The target is bacterial thioredoxin.

Target sequence: MRDKVIHLSDGDFNTKVLESVKPVLVDFWAEWCGPCKVIAPILDEIAGEYADKLIIGKLNIDNNPETADKYSIRSIPTLGLFKDGELLSKQVGLLSKTELKEFLDKKI

Starting binder sequence: DEVRRLLRELERAIEEANFKLFGRIAERLIEIAIRRNRRVAERLIDNKTSNSVDFDEFLRIAKELL

Computed backbone of the complex, before any changes:
Amino acid sequence: MRDKVIHLSDGDFNTKVLESVKPVLVDFWAEWCGPCKVIAPILDEIAGEYADKLIIGKLNIDNNPETADKYSIRSIPTLGLFKDGELLSKQVGLLSKTELKEFLDKKI
Amino acid sequence: DEVRRLLRELERAIEEANFKLFGRIAERLIEIAIRRNRRVAERLIDNKTSNSVDFDEFLRIAKELL
């Protein structure tokens, strides 16, 4: 089965996100986080629709605390948009599919 | 008491980015809140289930159990 989103870790974040030629939208999440589960299917849809423009990655903060600490994650879900090795923007909390598309279209 | 200990541990978990520990303590505090103070329990549950889980806000609300 081919996954449309990539699964990130503290060990591969630099290579897969910071060195990426495409913008990467990183979903910071945890299993105990209810709203994190609500946004997941929306991200799956966006991954397909934006496949030529954007990579979507998921980072589990329980298993990868170093990256979450580095970017000062204090609330989840948080969507971090990375481009050209820099964090351009963060969106905290649930977004509708329409809101997420508006955010992405403005920034990429 | 148990609530005071859990709150100190929760604060440390936030400071140290120990999110796995945060999640476990948060669940325990909700269990206690359900038995002690329904209003606080509802607010803690809402923090975990509605828009986002805000770590600092969760701690602030949980301190009302004291």

All structures here are computed models of target and binder, and the binding outcomes drawn from them are predictions, not measurements.

## Mutant 1: Leu29 to Met and Ser52 to Ala

Binder Leu29, in helix 2, has no persistent contact with the target, while Ser52, in a binder loop, hydrogen-bonds to target Ser75. Following substitution by Met and Ala respectively, the complex is predicted to be more stable, and this mutant becomes the running best.

Met29 also stays out of the interface. Ala52 lightly brushes target Pro35, Ile76, Pro77, Val92 and Gly93. Target Ser75 loses its hydrogen bonds to the serine and to the backbone of binder Val53, and pairs with binder Asp54 instead. A methyl group may suit these largely nonpolar surroundings better than a hydroxyl, but neither substitution can be credited alone.

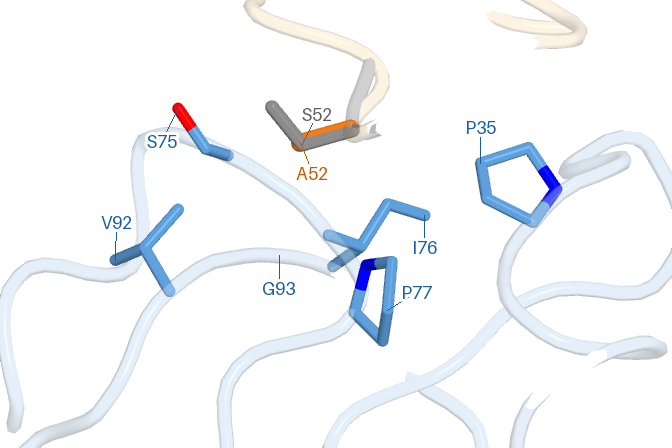
Binder Ser52 to Ala, with the old side chain in gray, the new one in orange, and target Pro35, Ser75, Ile76, Pro77, Val92 and Gly93 in blue. Each close-up shows one of several predicted models, with close polar atoms joined by dashes; only those that persist from model to model count as bonds in the text.

## Mutant 2: Ala17 to Gly

Binder Ala17 lies in a loop and rests against target Asp69. Introduced into the running best, Ala17 to Gly produces a loss in predicted binding.

Gly17 no longer meets Asp69 and only grazes target Pro65. Removing the methyl group probably costs some packing, and glycine may also loosen the loop.

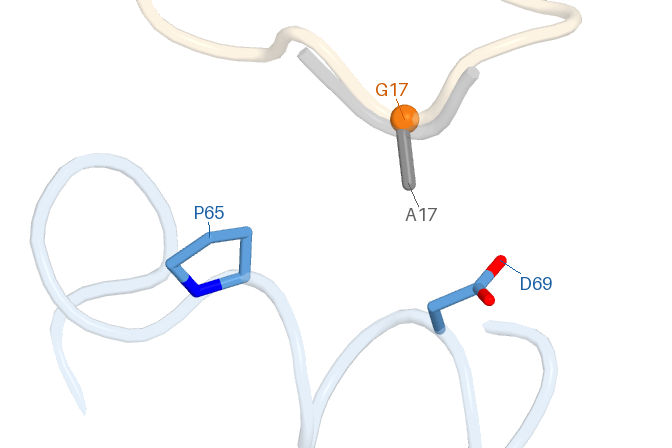
Binder Ala17 to Gly, beside target Pro65 and Asp69.

## Mutant 3: Phe55 to Trp

Binder Phe55, in helix 4, lies against target Trp32, Arg74, Ser75 and Ile76, and its backbone hydrogen-bonds to that of Arg74. Predicted binding by the Trp variant trails that of the running best.

Trp55 keeps these contacts and also reaches target Ile61 and Ile73. Binder Asn51 gains contact with target Gly93, while binder Asp54 trades its hydrogen bond to target Ser75 for simple packing. The added contacts bring no benefit, perhaps because the larger ring fits less comfortably.

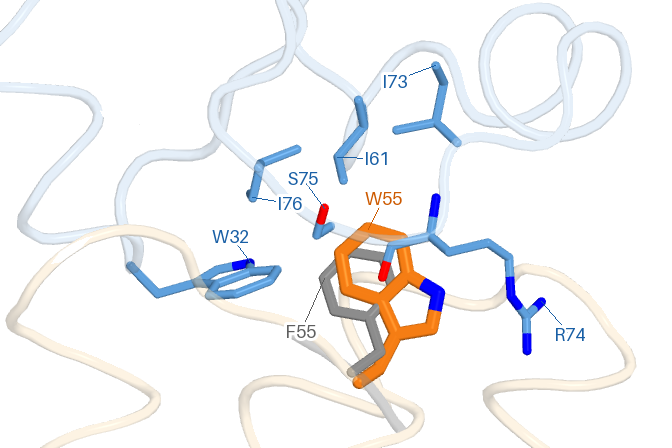
Binder Phe55 to Trp, among target Trp32, Ile61, Ile73, Arg74, Ser75 and Ile76.

## Mutant 4: Phe55 to Asp

Here a short, charged side chain replaces the binder ring that meets target Trp32 and Ile76. Following Phe55 to Asp, the modeled complex is far less stable.

The binder can no longer be placed reliably on the target. A likely reason is that aspartate gives up the hydrophobic packing, and its carboxylate would be costly to bury against nonpolar groups.

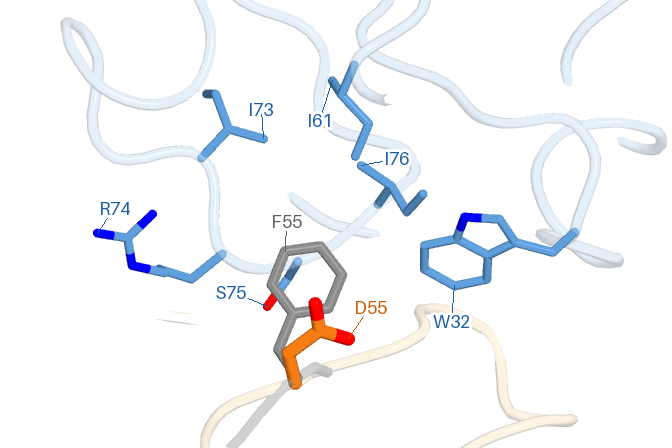
Binder Phe55 to Asp, shown with target Trp32, Arg74, Ser75 and Ile76.

## Mutant 5: Val53 to Phe and Phe55 to His

Binder Val53, a loop residue, contacts target Trp32 and Cys33 and shares a backbone hydrogen bond with target Ile76. Binder Phe55 leans on the same tryptophan. Introduced together into the running best, Val53 to Phe and Phe55 to His produce a large loss in predicted binding.

No dependable arrangement of the complex emerges. Phenylalanine may crowd the valine site, and histidine may be too polar for position 55, but their effects cannot be separated.

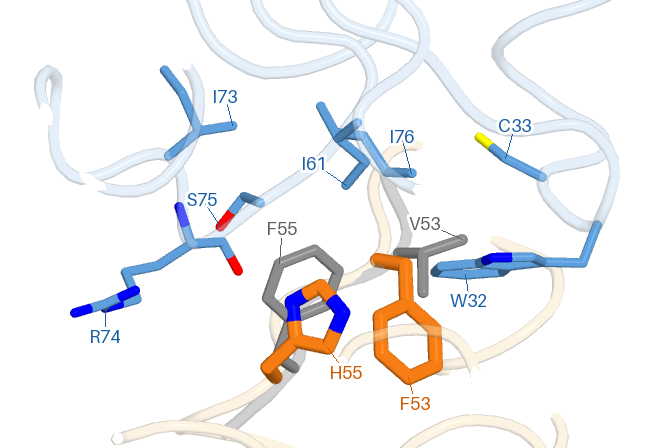
Binder Val53 to Phe and Phe55 to His, with target Trp32, Cys33, Arg74 and Ile76.

## Mutant 6: Val53 to Gln

This substitution changes only the binder valine that sits against target Trp32 and Cys33. Computed binding by the Gln variant falls far behind that of the running best.

The binder's position is again uncertain, so new contacts cannot be assigned. Glutamine is longer and more polar than valine, which suggests that this site needs a compact hydrophobic group.

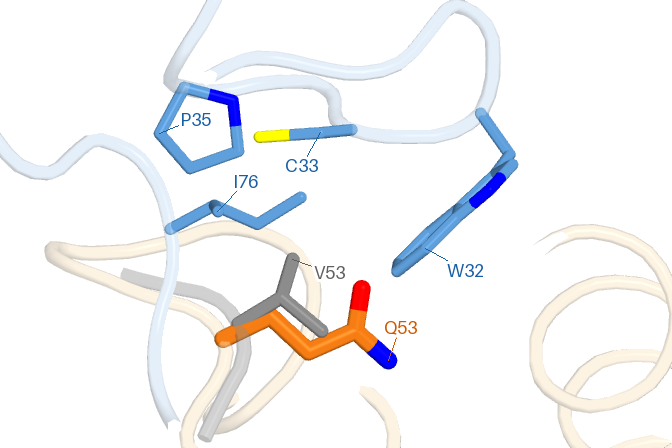
Binder Val53 to Gln, with target Trp32, Cys33, Pro35 and Ile76.

## Mutant 7: Phe55 to Met

The ring of binder Phe55 spans target Trp32 and the target loop from Arg74 to Ile76. Following its substitution by Met, the complex is predicted to be about equally stable, and the running best keeps Phe.

Met55 retains packing with target Trp32 and Arg74, along with the backbone hydrogen bond. Binder Ile14 and Asn51 gain contact with target Arg74 and Gly93 respectively, while binder Asp54 loses its bond to target Ser75. A flexible hydrophobic chain can apparently stand in for the ring, and the Asp54 bond seems dispensable.

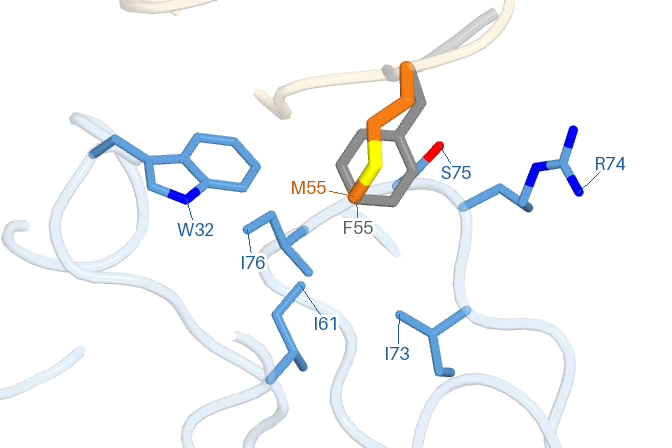
Binder Phe55 to Met, near target Trp32, Arg74, Ser75 and Ile76.

## Mutant 8: Asn51 to Tyr and Ala52 to Gly

In the binder loop, Asn51 hydrogen-bonds to the backbone of target Leu94 through both its backbone and its side chain. Its neighbor Ala52 skims a target patch that includes Val92 and Gly93. Introduced into the running best, Asn51 to Tyr and Ala52 to Gly produce a loss in predicted binding.

Tyr51 keeps only the backbone pairing, and Gly52 loses touch with Val92 and Gly93. Hydrogen bonds from binder Lys48 to target Gly34 and from binder Asp54 to target Ser75 also disappear. The missing amide, a more flexible loop, or both could be responsible.

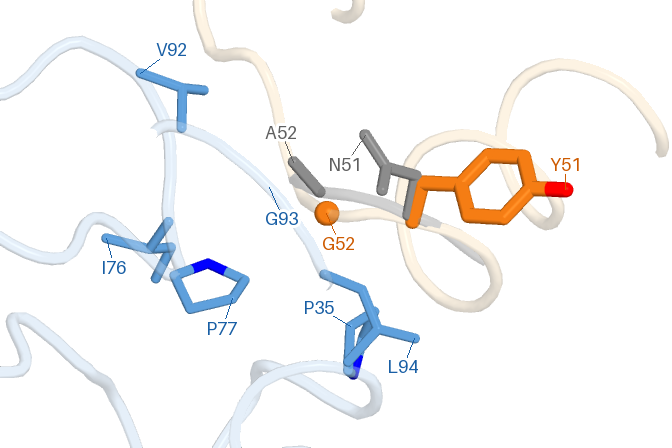
Binder Asn51 to Tyr and Ala52 to Gly, with target Pro35, Val92, Gly93 and Leu94.

## Mutant 9: Ala17 to Tyr and Ala52 to Tyr

Binder Ala17 touches target Asp69, and binder Ala52 lies close to target Pro35, Pro77 and Val92. Predicted binding by the double Tyr variant trails that of the running best by a wide margin.

Tyr17 adds contact with target Ala68 and a hydrogen bond to target Arg74, and Tyr52 presses against target Ser75, Val92 and Gly93. Binder Phe19 also reaches target Asp62. However, binder Lys48 loses its bond to target Gly34, and the side chain of binder Asn51 releases target Leu94. Bulk at position 52 may displace the loop, although Tyr17 could share the blame.

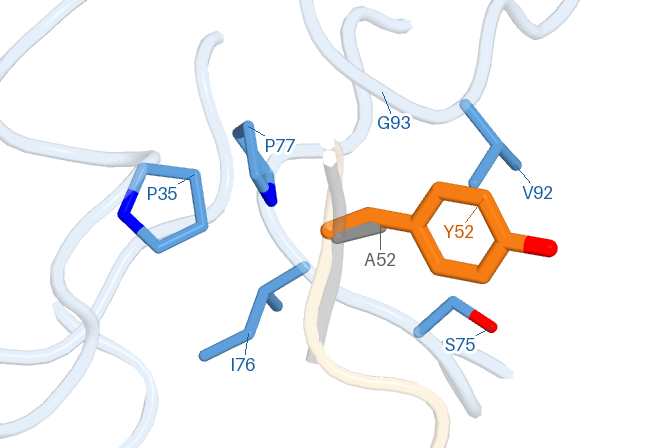
Binder Ala52 to Tyr, among target Pro35, Ser75, Pro77, Val92 and Gly93.

## Mutant 10: Phe55 to Trp and Asp56 to Ala

Both residues lie in binder helix 4 and engage target Arg74, Phe55 through packing and a backbone hydrogen bond, Asp56 through a salt bridge. Following substitution by Trp and Ala, the modeled complex is less stable.

Trp55 again reaches target Ile61 and Ile73 and now adds a hydrogen bond to the Arg74 backbone. Ala56 makes no lasting contact, and binder Asp54 touches target Ser75 without bonding to it. Since Trp55 alone is also unfavorable, the value of the salt bridge remains unclear.

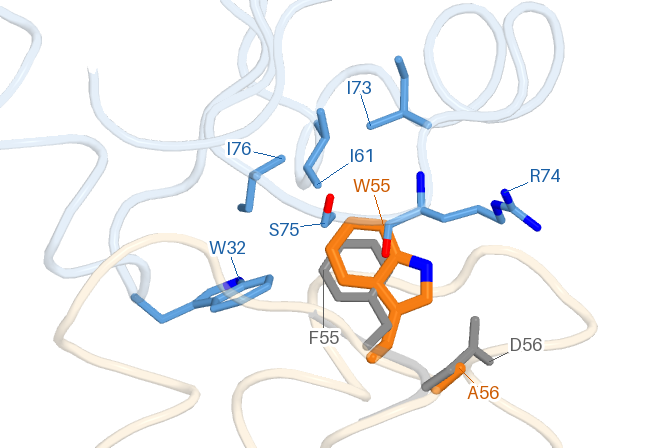
Binder Phe55 to Trp and Asp56 to Ala, with target Trp32, Ile61, Ile73 and Arg74.

## Mutant 11: Phe19 to Ile and Ala52 to Gly

Binder Phe19, in helix 2, covers target Ile61, Pro65 and Ala68, while binder Ala52 makes light contacts around target Pro77. Introduced into the running best, Phe19 to Ile and Ala52 to Gly produce a large loss in computed binding.

The model gives no trustworthy placement of the binder. The shorter, branched isoleucine may fail to cover the nonpolar patch, and glycine may loosen the loop, but neither is tested alone.

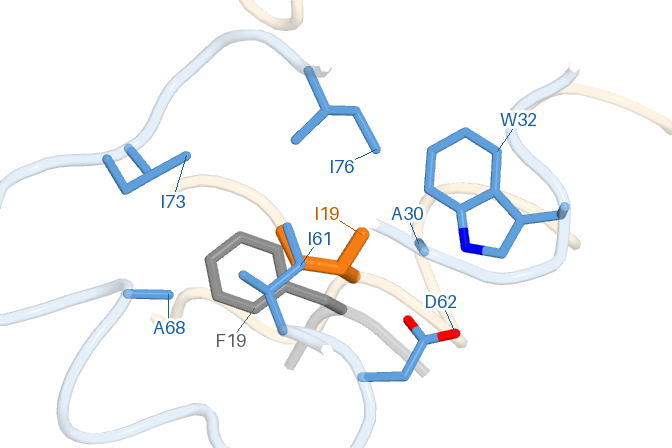
Binder Phe19 to Ile, with target Trp32, Ile61, Asp62, Ala68 and Ile73.

## Mutant 12: Ala52 to Phe

Binder Ala52 makes only glancing contact with target Pro35, Ile76, Pro77, Val92 and Gly93. Predicted binding by the Phe variant falls far short of that of the running best.

Phe52 lies against target Ser75, Val92 and Gly93, as Tyr52 does, and binder Asp54 loses its bond to Ser75. This single substitution suggests that the light contacts of alanine mark a tight space with no room for a ring.

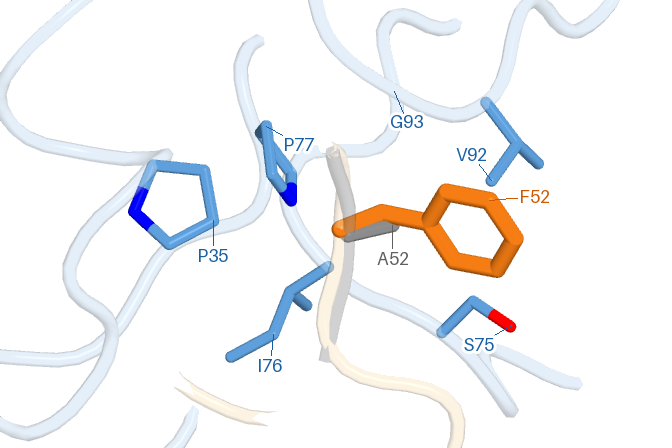
Binder Ala52 to Phe, among target Pro35, Ser75, Pro77, Val92 and Gly93.

## Mutant 13: Lys48 to Ser

Binder Lys48, in helix 3, forms a backbone hydrogen bond with target Gly34. Following Lys48 to Ser, the complex is predicted to be about as stable as before, and the running best is unchanged.

Ser48 lacks that bond and just brushes target Gly34 and Pro35. Neither the lysine side chain nor the bond appears to contribute much on balance.

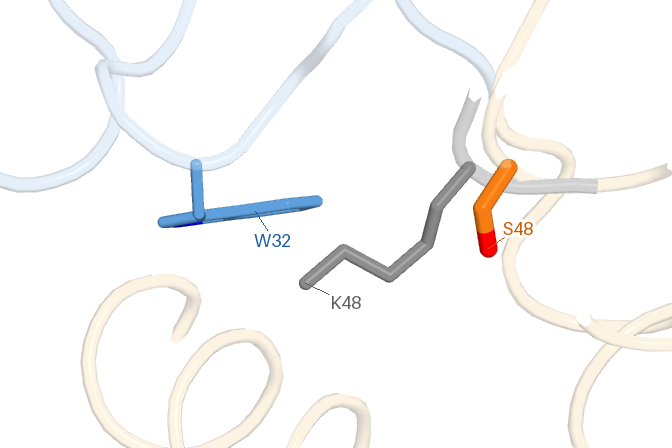
Binder Lys48 to Ser, near target Trp32.

## Mutant 14: Phe19 to Leu

The ring of binder Phe19 rests on target Ile61, Pro65 and Ala68. Introduced into the running best, Phe19 to Leu produces a loss in predicted binding.

Leu19 holds only Ile61. Binder Phe55 gains contact with target Ile73, but binder Lys48 and Asp54 lose their hydrogen bonds to the target. Hydrophobicity alone seems insufficient: the patch probably needs the breadth of a ring, which also fits the mutant carrying Ile19.

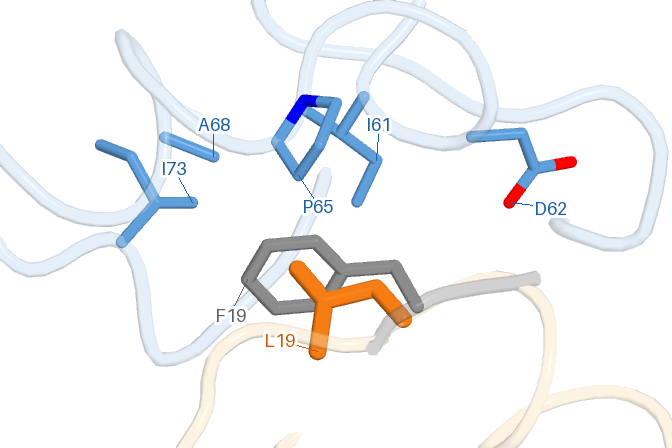
Binder Phe19 to Leu, with target Ile61, Pro65 and Ala68.

## Mutant 15: Lys48 to Met

Binder Lys48 engages the target only through its backbone bond to target Gly34. Predicted binding by the Met variant surpasses that of the running best, and the substitution is carried forward.

Met48 keeps the bond and lays its side chain against target Trp32, while binder Asn51 gains contact with target Gly93. A long, uncharged side chain probably covers the indole ring in a way that neither charged lysine nor short serine does.

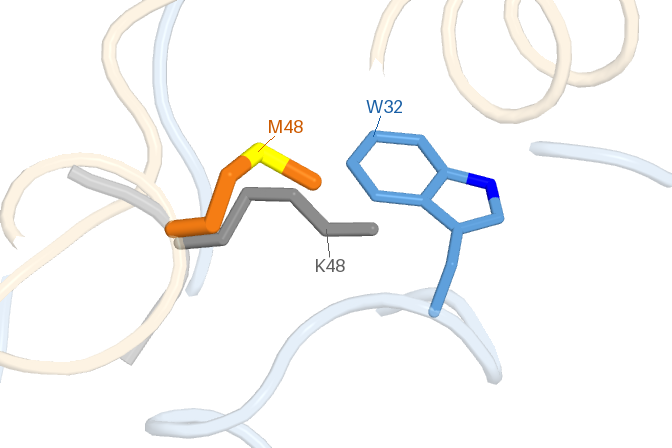
Binder Lys48 to Met, near target Trp32.

## Mutant 16: Ala52 to Leu

In the new running best, binder Ala52 grazes target Pro35, Ser75, Ile76, Pro77, Val92 and Gly93. Following Ala52 to Leu, the modeled complex is far less stable.

Leu52 presses on target Ser75 and Val92, while binder Asn51 loses contact with target Gly93 and binder Phe19 with target Pro65. Leucine fares like the aromatic residues here, so size is the likely problem, perhaps shifting the binder as a whole.

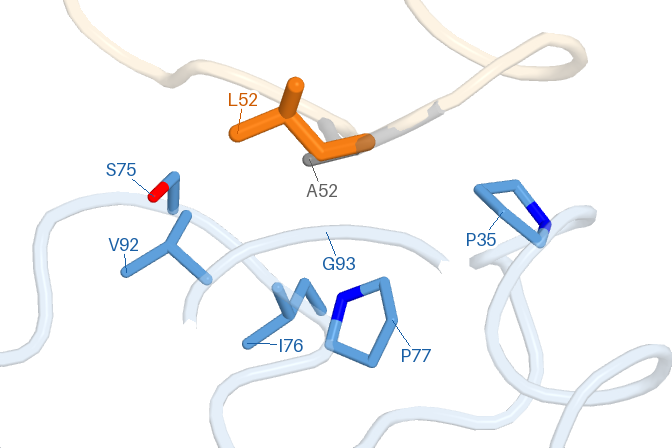
Binder Ala52 to Leu, among target Pro35, Ser75, Pro77, Val92 and Gly93.

## Mutant 17: Phe58 to Gln

Binder Phe58, in helix 4, has no sustained contact with the target. Introduced into the running best, Phe58 to Gln produces a gain in predicted binding and is retained.

Gln58 has no sustained contact either, so the interface does not explain the gain. An indirect effect on helix 4, which carries binder Phe55, is possible.

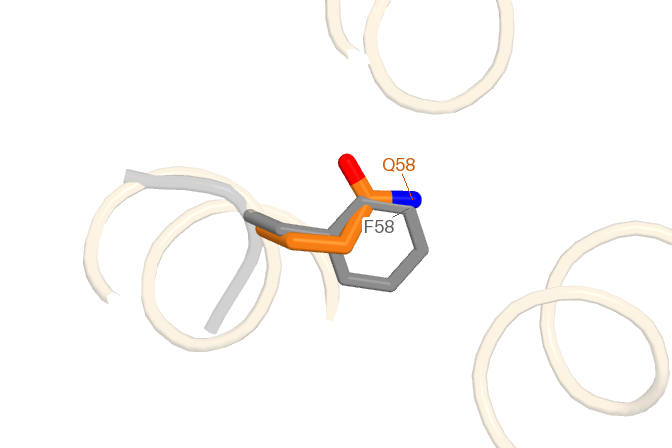
Binder Phe58 to Gln, with no target residue near enough to be drawn.

## The final design

The best design overall combines Leu29 to Met, Lys48 to Met, Ser52 to Ala and Phe58 to Gln. It is predicted to bind far better than the starting binder, and its interface is modeled with confidence.

Final binder sequence: DEVRRLLRELERAIEEANFKLFGRIAERMIEIAIRRNRRVAERLIDNMTSNAVDFDEQLRIAKELL

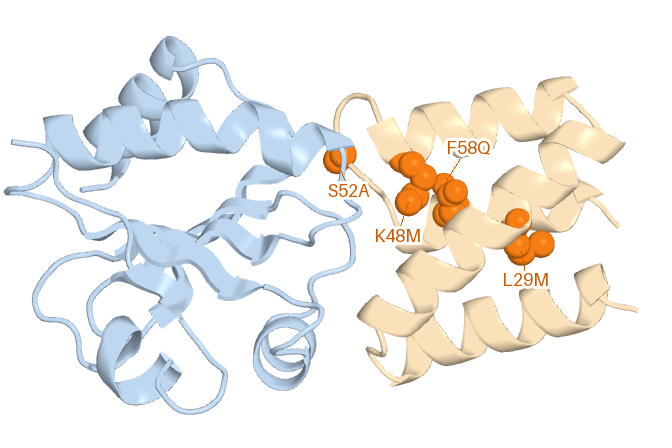
The whole final complex, with the target in pale blue, the binder in pale orange, and side chains that differ from the start as orange spheres.

The predictions favor a binder that surrounds target Trp32 with hydrophobic side chains, here Phe22, Met48, Val53 and Phe55. Binder position 48 does best with methionine, position 53 with compact valine, and position 55 with phenylalanine or methionine. A second nonpolar patch, target Ile61, Pro65 and Ala68, favors the broad ring of binder Phe19, with Ala17 resting nearby on target Asp69.

Backbone hydrogen bonds align binder Asn51, Val53 and Phe55 with target Leu94, Ile76 and Arg74, and within this stretch the predictions favor a small alanine at position 52. Binder Lys20 and Asp56 add polar contacts with target Asp62 and Arg74, although their individual value, like that of Phe22, is untested.

The changes to avoid in the binder are bulk at position 52, polar residues at 53 or 55, tryptophan at 55, a smaller aliphatic side chain at 19, and glycine at 17. In these models, a side chain that matches the size and polarity of its site matters more than one that adds contacts.